# A minibinder for a phenylalanine among arginines

A phenylalanine sat between two arginines on a helix of the target, a winged helix DNA-binding protein from Novosphingobium. Its ring offered a nonpolar patch amid positive charge, with leucines and isoleucines nearby. Every structure and binding outcome here was computed, and none was measured.

Target sequence: MDAIGIAEAIYRFRRRRDLLLEHQGIGQLFTDPAWDMLLDLFIARGRGRSISITSLCIAGCVPATTGLRWIELLVSNGLANRRADETDGRRTFIEISDTGYRMLEDLLGGRGHEAAGPV

Starting binder, 94 residues: KIDKKEFRKKLKKKGKELKEEIKKEDDGDDDDDLFKEFFKLLEELLNNFNKKTVAKFLKYFEKFLYDVARNYSDEVVETLEKFSEKLFDFLEAQ

Co-folded model of the target and the binder:
Amino acid sequence: MDAIGIAEAIYRFRRRRDLLLEHQGIGQLFTDPAWDMLLDLFIARGRGRSISITSLCIAGCVPATTGLRWIELLVSNGLANRRADETDGRRTFIEISDTGYRMLEDLLGGRGHEAAGPV
Amino acid sequence: KIDKKEFRKKLKKKGKELKEEIKKEDDGDDDDDLFKEFFKLLEELLNNFNKKTVAKFLKYFEKFLYDVARNYSDEVVETLEKFSEKLFDFLEAQ
């Protein structure tokens, strides 16, 4: 299974898990909005889909105000980029950066070893 | 309403089918310990359903899914995902 497929499997599991744990009142023990957003962005780029800010906040399973903060952290750390929707000026897309894409490709798709490059 | 006893039976049967599918593709002996822990935690969950066993299993399951997805064929991963869907259906019905 390639890195995109691995990301999709992990993302599907995490969505089902989060729903179940929220019903049990222990969802907060498993929250990682940045990771869930990165997974969603990675999958979207790998499948040629665009993601709006609203859709990405849903992927992070957080309220919109909290989600905007996490998106800003991803952008400021060079892992994601904003792109204006040229057909609708009120909408902004988020996409994984080349740096973020390579990072997840190495992390998920490596053959059991970390990337050899220095960082 | 789902009959808990009958559903557990079906889920254990699906878990055994998953084990057999994995065994067909197992190229290394160290993978046996990975799957032994998975089935141990699954049995604990099914025999004693509560917040602690759910949380313990789900924390382990994510790592397990990742390890399987990296090391096994797409068919094994698909089988594991189908199993997890049935497991979540059961857990949500509680």
């Amino acid at each position: 299974m390639d890195a995109i497929g691995i990301a999709e499997a992990i993302y599907r599991f995490r969505r089902r898990r989060d729903l179940l744990l929220e019903h049990q009142g222990i969802g907060q023990l498993f929250t990682d909005p940045a990771w869930d957003m990165l997974l969603d962005l990675f999958i979207a780029r790998g499948r040629g889909r665009s993601i709006s800010i609203t859709s990405l906040c849903i992927a992070g399973c957080v309220p919109a105000t909290t989600g905007l903060r996490w998106i800003e952290l991803l952008v400021s750390n060079g892992l994601a980029n904003r792109r204006a929707d040229e057909t609708d000026g009120r909408r902004t897309f988020i996409e994984i950066s080349d740096t973020g894409y390579r990072m997840l490709e190495d992390l998920l798709g490596g053959r059991g070893h970390e990337a050899a490059g220095p960082v | 309403k789902i009959d808990k006893k009958e559903f557990r039976k079906k889920l254990k049967k699906k878990g055994k089918e998953l084990k057999e599918e994995i065994k067909k593709e197992d190229d290394g002996d160290d993978d046996d310990d990975l799957f032994k822990e998975f089935f141990k935690l699954l049995e604990e969950l099914l025999n004693n359903f509560n917040k602690k066993t759910v949380a313990k299993f789900l924390k382990y399951f994510e790592k397990f899914l990742y390890d399987v997805a990296r090391n096994y064929s797409d068919e094994v991963v698909e089988t594991l995902e189908k199993f997890s869907e049935k497991l979540f259906d059961f857990l949500e019905a509680q």

That phenylalanine was the target's F13, and the starting binder met it with helices 3 and 4. A script chose the swaps, all in the binder, building each candidate on the running best.

## Candidate 1: L58F, D89N

With L58F and D89N, the binder's predicted hold on the target tightened. On helix 3, L58 had packed against the target's F13, R17 and L21. The larger F58 kept F13 and R17 and traded L21 for L20 and F30, plausibly filling that nonpolar surface better. On helix 4, N89 replaced a salt bridge to the target's R16 with a hydrogen bond.

The binder's F49 also settled against the target's Q24 and I26, and its V54 against L21, while its K51, A55 and K59 lost contacts. Neither swap could be credited alone, and both entered the running best.

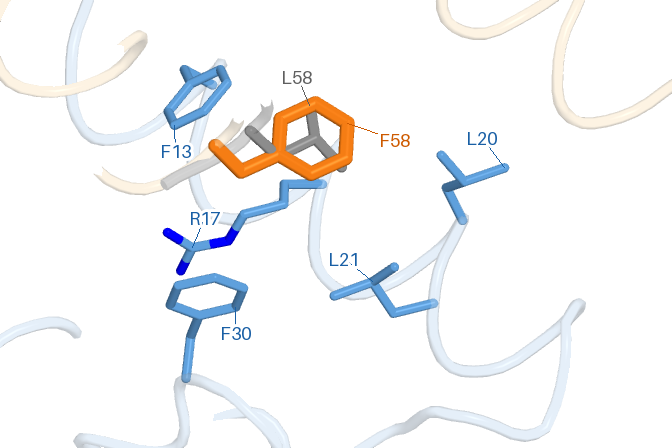
L58F, with the old side chain in gray, the new one in orange, and the target's F13, R17, L20, L21 and F30 in blue. Here and below, any dashes link polar atoms that lie close in one sampled model; the text counts only contacts that most of the models share.

## Candidate 2: K51E, D67Y, A69L, E85D

The predicted binding outcome for these swaps, compared with the running best, was a gain. On helix 3, A69 had reached only the target's I6, whereas L69 also covered M1, A9 and I10, a patch suited to a longer nonpolar side chain. E51 packed on the target's L29, which K51 had only grazed. On helix 4, D85 formed a salt bridge with the target's R16, which E85 had hardly reached. Position 67 made no steady contact either way.

The binder's Y66, V77 and L91 gave up some contacts. All four swaps were carried forward, their separate contributions unresolved.

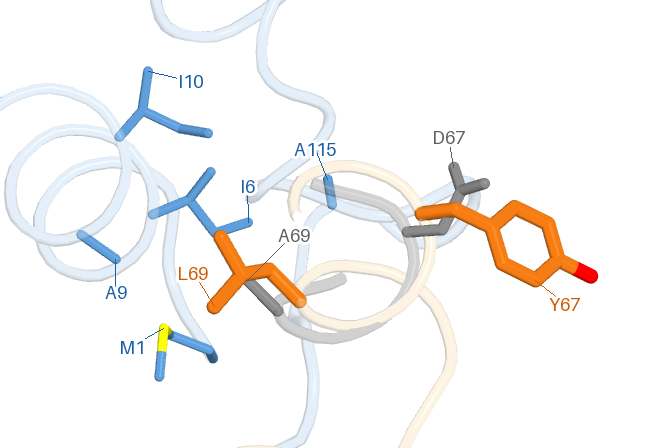
A69L and D67Y, with the target's M1, I6, A9 and I10.

## Candidate 3: E62H, D85E

The E62H and D85E changes badly hurt predicted binding, and no reliable complex emerged. On helix 3, E62 had packed on the target's F13 and R14 and formed salt bridges with R14 and R17. A mostly neutral histidine would lack that charge pairing. Since E85 had been tolerated earlier, E62H was the likelier cause. Neither was kept.

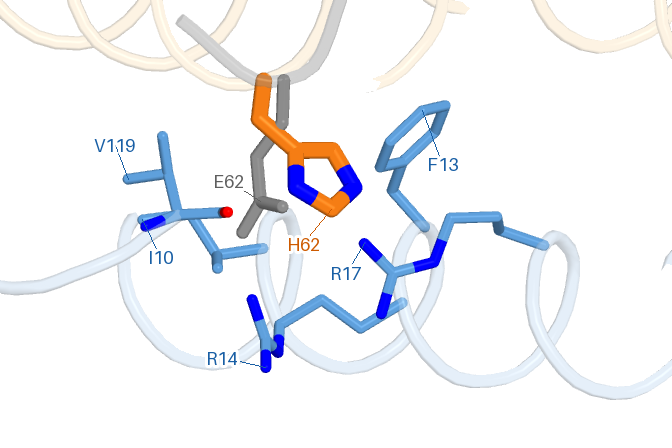
E62H, with the target's F13, R14 and R17.

## Candidate 4: D27K, S84T

With D27K and S84T, the modelled hold was essentially unchanged. Binder position 27, in a loop, had no steady target contact with either charge. On helix 4, T84 brushed the target's F13, and the binder's V77 regained the target's M1, apparently adding little. The running best stood.

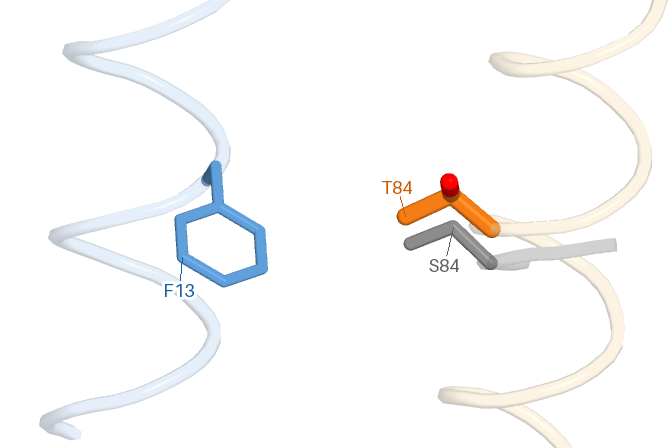
S84T, with the target's F13.

## Candidate 5: E51I, K59R, F88H, E92Q

The computed binding outcome for this set was a loss. On helix 4, F88 had lain across the target's F13, R16, R17 and L20, but the smaller, more polar H88 kept only R16. Q92 packed on the target's L20 in place of E92's salt bridge to R16. On helix 3, I51 shifted from the target's L29 to I26, and R59 packed on F30. The helix 4 losses probably outweighed these contacts, and the set was dropped.

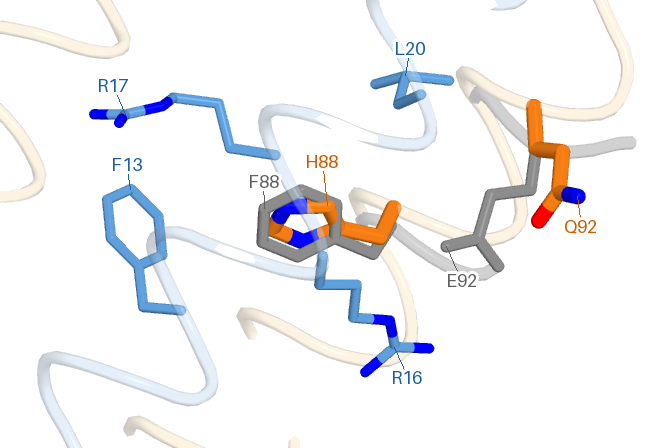
F88H and E92Q, with the target's F13, R16, R17 and L20.

## Candidate 6: D27K, L34M

The D27K and L34M changes were about neutral for predicted binding. Neither the loop position nor position 34 on helix 2 steadily touched the target, before or after. The binder's Y66 slipped off the target's I10 without evident cost. Neither swap was retained.

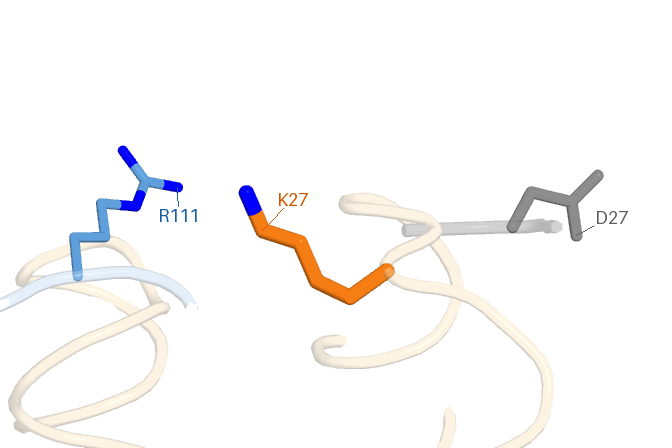
D27K, with the old binder laid onto the new pose and the target's R111 drawn.

## Candidate 7: F49Y, E51Q, F61Y, Y66I

With these swaps, the predicted hold loosened. On helix 3, Y66 had spanned the target's I6, I10 and L108, while the shorter I66 reached only I10. Y61 stayed on the target's F13, and Q51 moved from L29 to I26. In the loop, Y49 added a hydrogen bond to the target's Q24 but left I26.

The binder's V54 lost the target's L21, though its A55 and R70 gained contacts. Reduced nonpolar coverage was a plausible explanation, and the candidate was set aside.

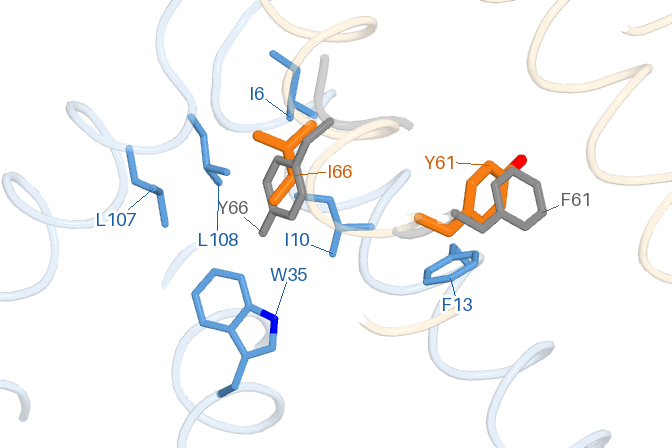
Y66I and F61Y, with the target's I6, I10, F13 and L108.

## Candidate 8: E51D, E62Q, R70V, E81N

The predicted binding outcome here was a large loss, with no dependable pose. Q62 resembled glutamate in shape but lacked the charge to pair with the target's R14 and R17. On helix 4, N81 likewise could not preserve E81's salt bridge to the target's R12. On helix 3, E51 had rested on the target's L29, and R70 had only skimmed I6, L107 and L108. Lost charge pairing was a reasonable suspect, and nothing was kept.

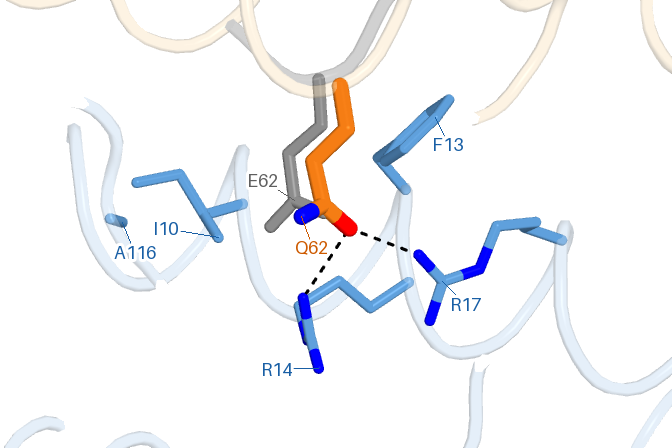
E62Q, with the target's F13, R14 and R17.

## Candidate 9: E62R, F88Y

The E62R and F88Y changes severely hurt computed binding, leaving the binder without a trustworthy placement. R62 put positive charge where glutamate had paired with the target's R14 and R17, inviting repulsion. Y88 added a hydroxyl to the ring that had covered the target's F13 and L20, and its share was unknown. Both were discarded.

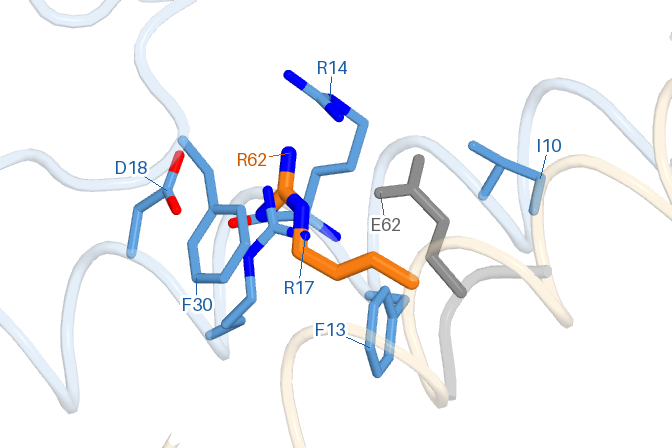
E62R, laid onto the earlier design's pose, with the target's F13, R14 and R17.

## Candidate 10: E51Q, Y66N, D85K, L91I

With this set, the modelled hold loosened sharply. Small, polar N66 barely reached the target's I10 and L108 and left I6. K85 replaced the salt bridge to the target's R16 with a like charge that hardly touched it. I91, on helix 4, stayed on the target's L20.

Q51 traded the target's L29 for I26 and a hydrogen bond to the Q24 backbone, and nearby packing rearranged. These contacts seemingly could not offset the losses at 66 and 85, and the running best remained.

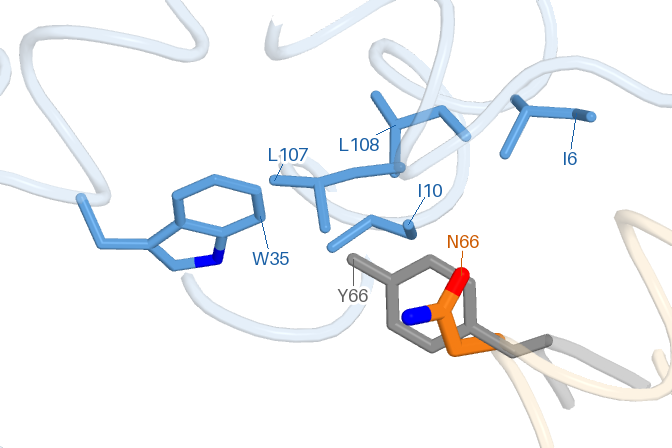
Y66N, with the target's I6, I10 and L108.

## Candidate 11: F61Y, E62R

The predicted binding outcome for F61Y and E62R was a heavy loss, without a credible complex. Y61 had previously kept its place on the target's F13, so suspicion again fell on R62 facing the target's R14 and R17. The pair was dropped.

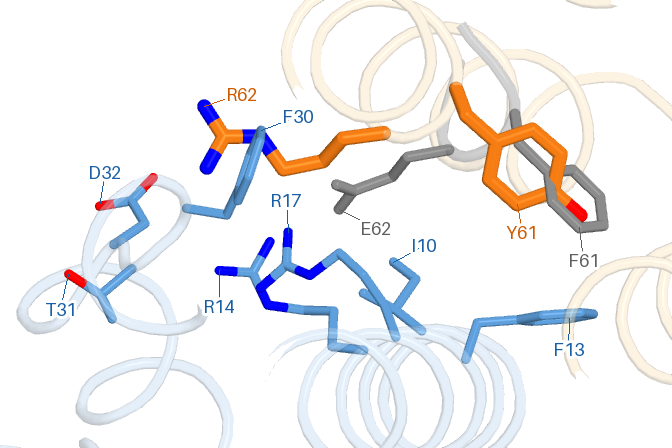
E62R and F61Y, with the target's F13, R14 and R17.

## Candidate 12: R70A, E81Q

The R70A and E81Q changes were roughly neutral for modelled binding. R70 had only skimmed the target, and A70 did likewise at I6 and H113. Q81 gave up the salt bridge to the target's R12 and merely brushed A9, while the binder's Y66 lost the target's I10. The R12 bridge therefore looked dispensable, which pointed back to E62Q in candidate 8. The running best stood.

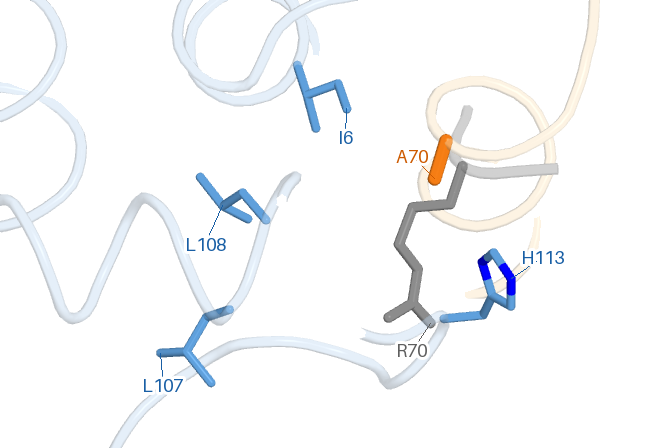
R70A, with the target's I6, L107, L108 and H113.

## Candidate 13: A55N, F58I, K59R, E62N

With these helix 3 swaps, the predicted hold loosened drastically, and no convincing pose was found. I58 removed the ring that had covered the target's F13, R17, L20 and F30. N62 was uncharged and shorter than the glutamate that had bridged R14 and R17. The binder's A55 and K59 had only grazed the target's F30 region, making 58 and 62 the likelier causes. None was retained.

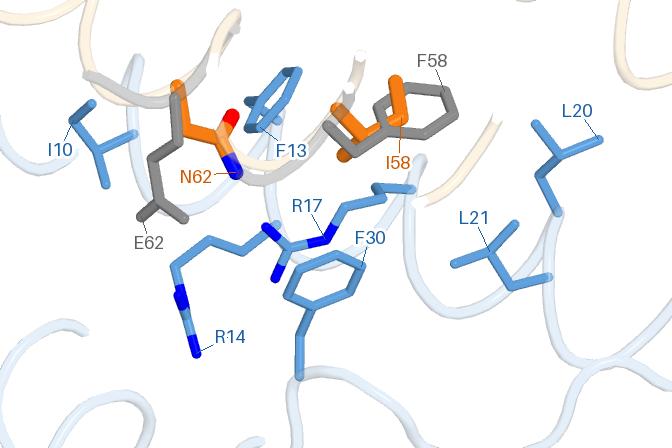
F58I and E62N, laid onto the earlier design's pose, with the target's F13, R14, R17, L20 and F30.

## Candidate 14: V54F, K59L, E62D, F88A

The computed binding outcome for these swaps was a large loss, with no reliable placement. D62 kept the negative charge but had less reach toward the target's R14 and R17. A88 removed a broadly packed ring, F54 added bulk where valine had met the target's L21, and L59 replaced a marginal lysine. With so much altered, aspartate's own effect stayed uncertain. The set was dropped.

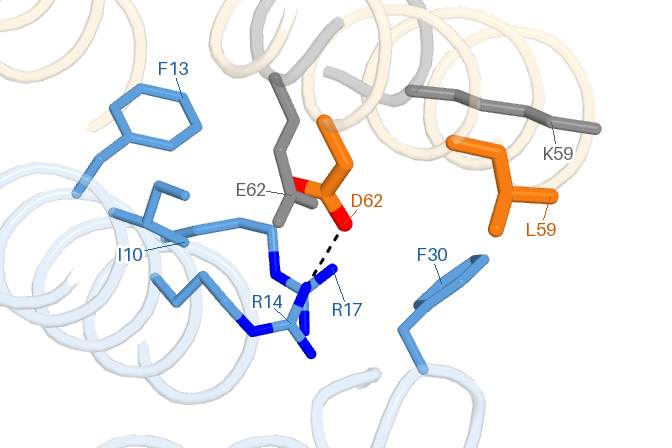
E62D and K59L, with the target's F13, R14, R17 and F30.

## Candidate 15: F49N, R70E, D74F, L91V

These changes greatly hurt predicted binding. N49 lost the loop's packing on the target's Q24 and I26. E70 only skimmed the target, F74 on helix 4 found no steady contact, and V91 stayed on the target's L20.

The binder's E51, V54 and Y66 lost the target's L29, L21 and I6, respectively, though other contacts appeared, including a hydrogen bond from its Y66 to the target's W35. Weaker packing at both ends may have mattered, but the contacts did not fully explain so large a drop. Nothing was kept.

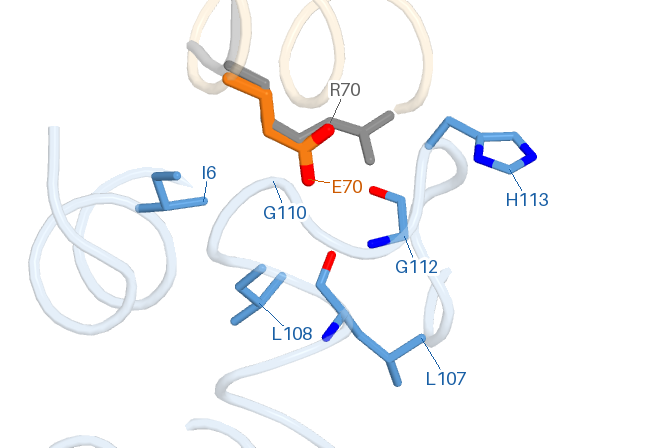
R70E, with the target's I6, L107, L108, G110 and H113.

## Candidate 16: D27K, E81L

With D27K and E81L, the expected hold was about the same. K27 again had no steady target contact. L81 abandoned the salt bridge to the target's R12 and grazed A9, while the binder's V54 picked up the target's I26. Position 81 again seemed permissive, and the running best was unchanged.

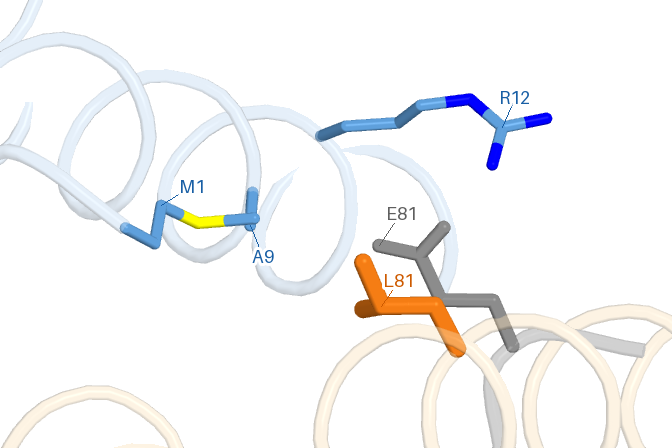
E81L, with the target's M1, A9 and R12.

## Candidate 17: F49W, E81K

The predicted binding outcome for F49W and E81K was a wash. W49 kept the target's Q24 and exchanged I26 for L21, suggesting that another large nonpolar ring could serve. K81 lost the bridge to the target's R12 and only brushed M1 and A9, so even charge reversal appeared tolerable there. Neither swap was carried forward.

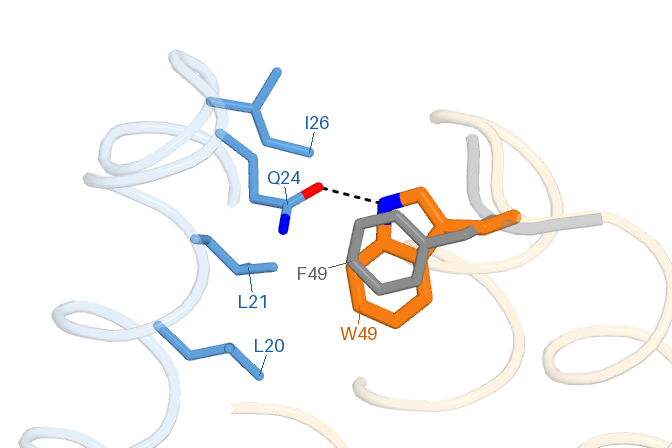
F49W, with the target's L21, Q24 and I26.

## The overall best

Candidate 2 was the overall best, carrying K51E, L58F, D67Y, A69L, E85D and D89N. Its predicted binding was far better than the start's, and its interface was modelled with confidence.

Final binder: KIDKKEFRKKLKKKGKELKEEIKKEDDGDDDDDLFKEFFKLLEELLNNFNEKTVAKFFKYFEKFLYYVLRNYSDEVVETLEKFSDKLFNFLEAQ

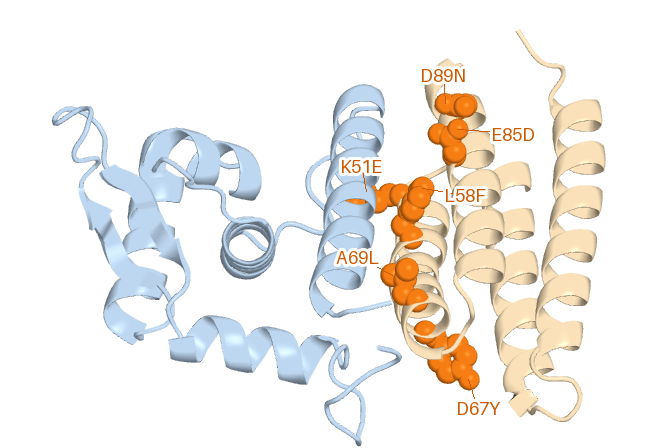
The final complex, with the target in pale blue, the binder in pale orange, and side chains that differ from the start as orange spheres.

## What the predictions favored

The predictions most consistently favored glutamate at binder position 62, paired with the target's R14 and R17. Every candidate that replaced it lost a reliable pose, although each carried other swaps too.

Around the target's F13, they favored nonpolar packing from the binder's F58, F61, L65 and F88. The binder's Y66 and L69 covered the target's I6 and I10, and a large ring at binder position 49 suited the edge near the target's Q24. The target's R16 was met by the binder's acidic D85 and E92 and polar N89. Binder position 81 accepted varied chemistry despite its salt bridge, and position 27 tolerated charge reversal.

With the caveat that swaps came in groups, the predictions argued against replacing the binder's E62, shrinking its rings at 49, 58, 66 or 88, or placing positive charge opposite the target's R14, R16 and R17.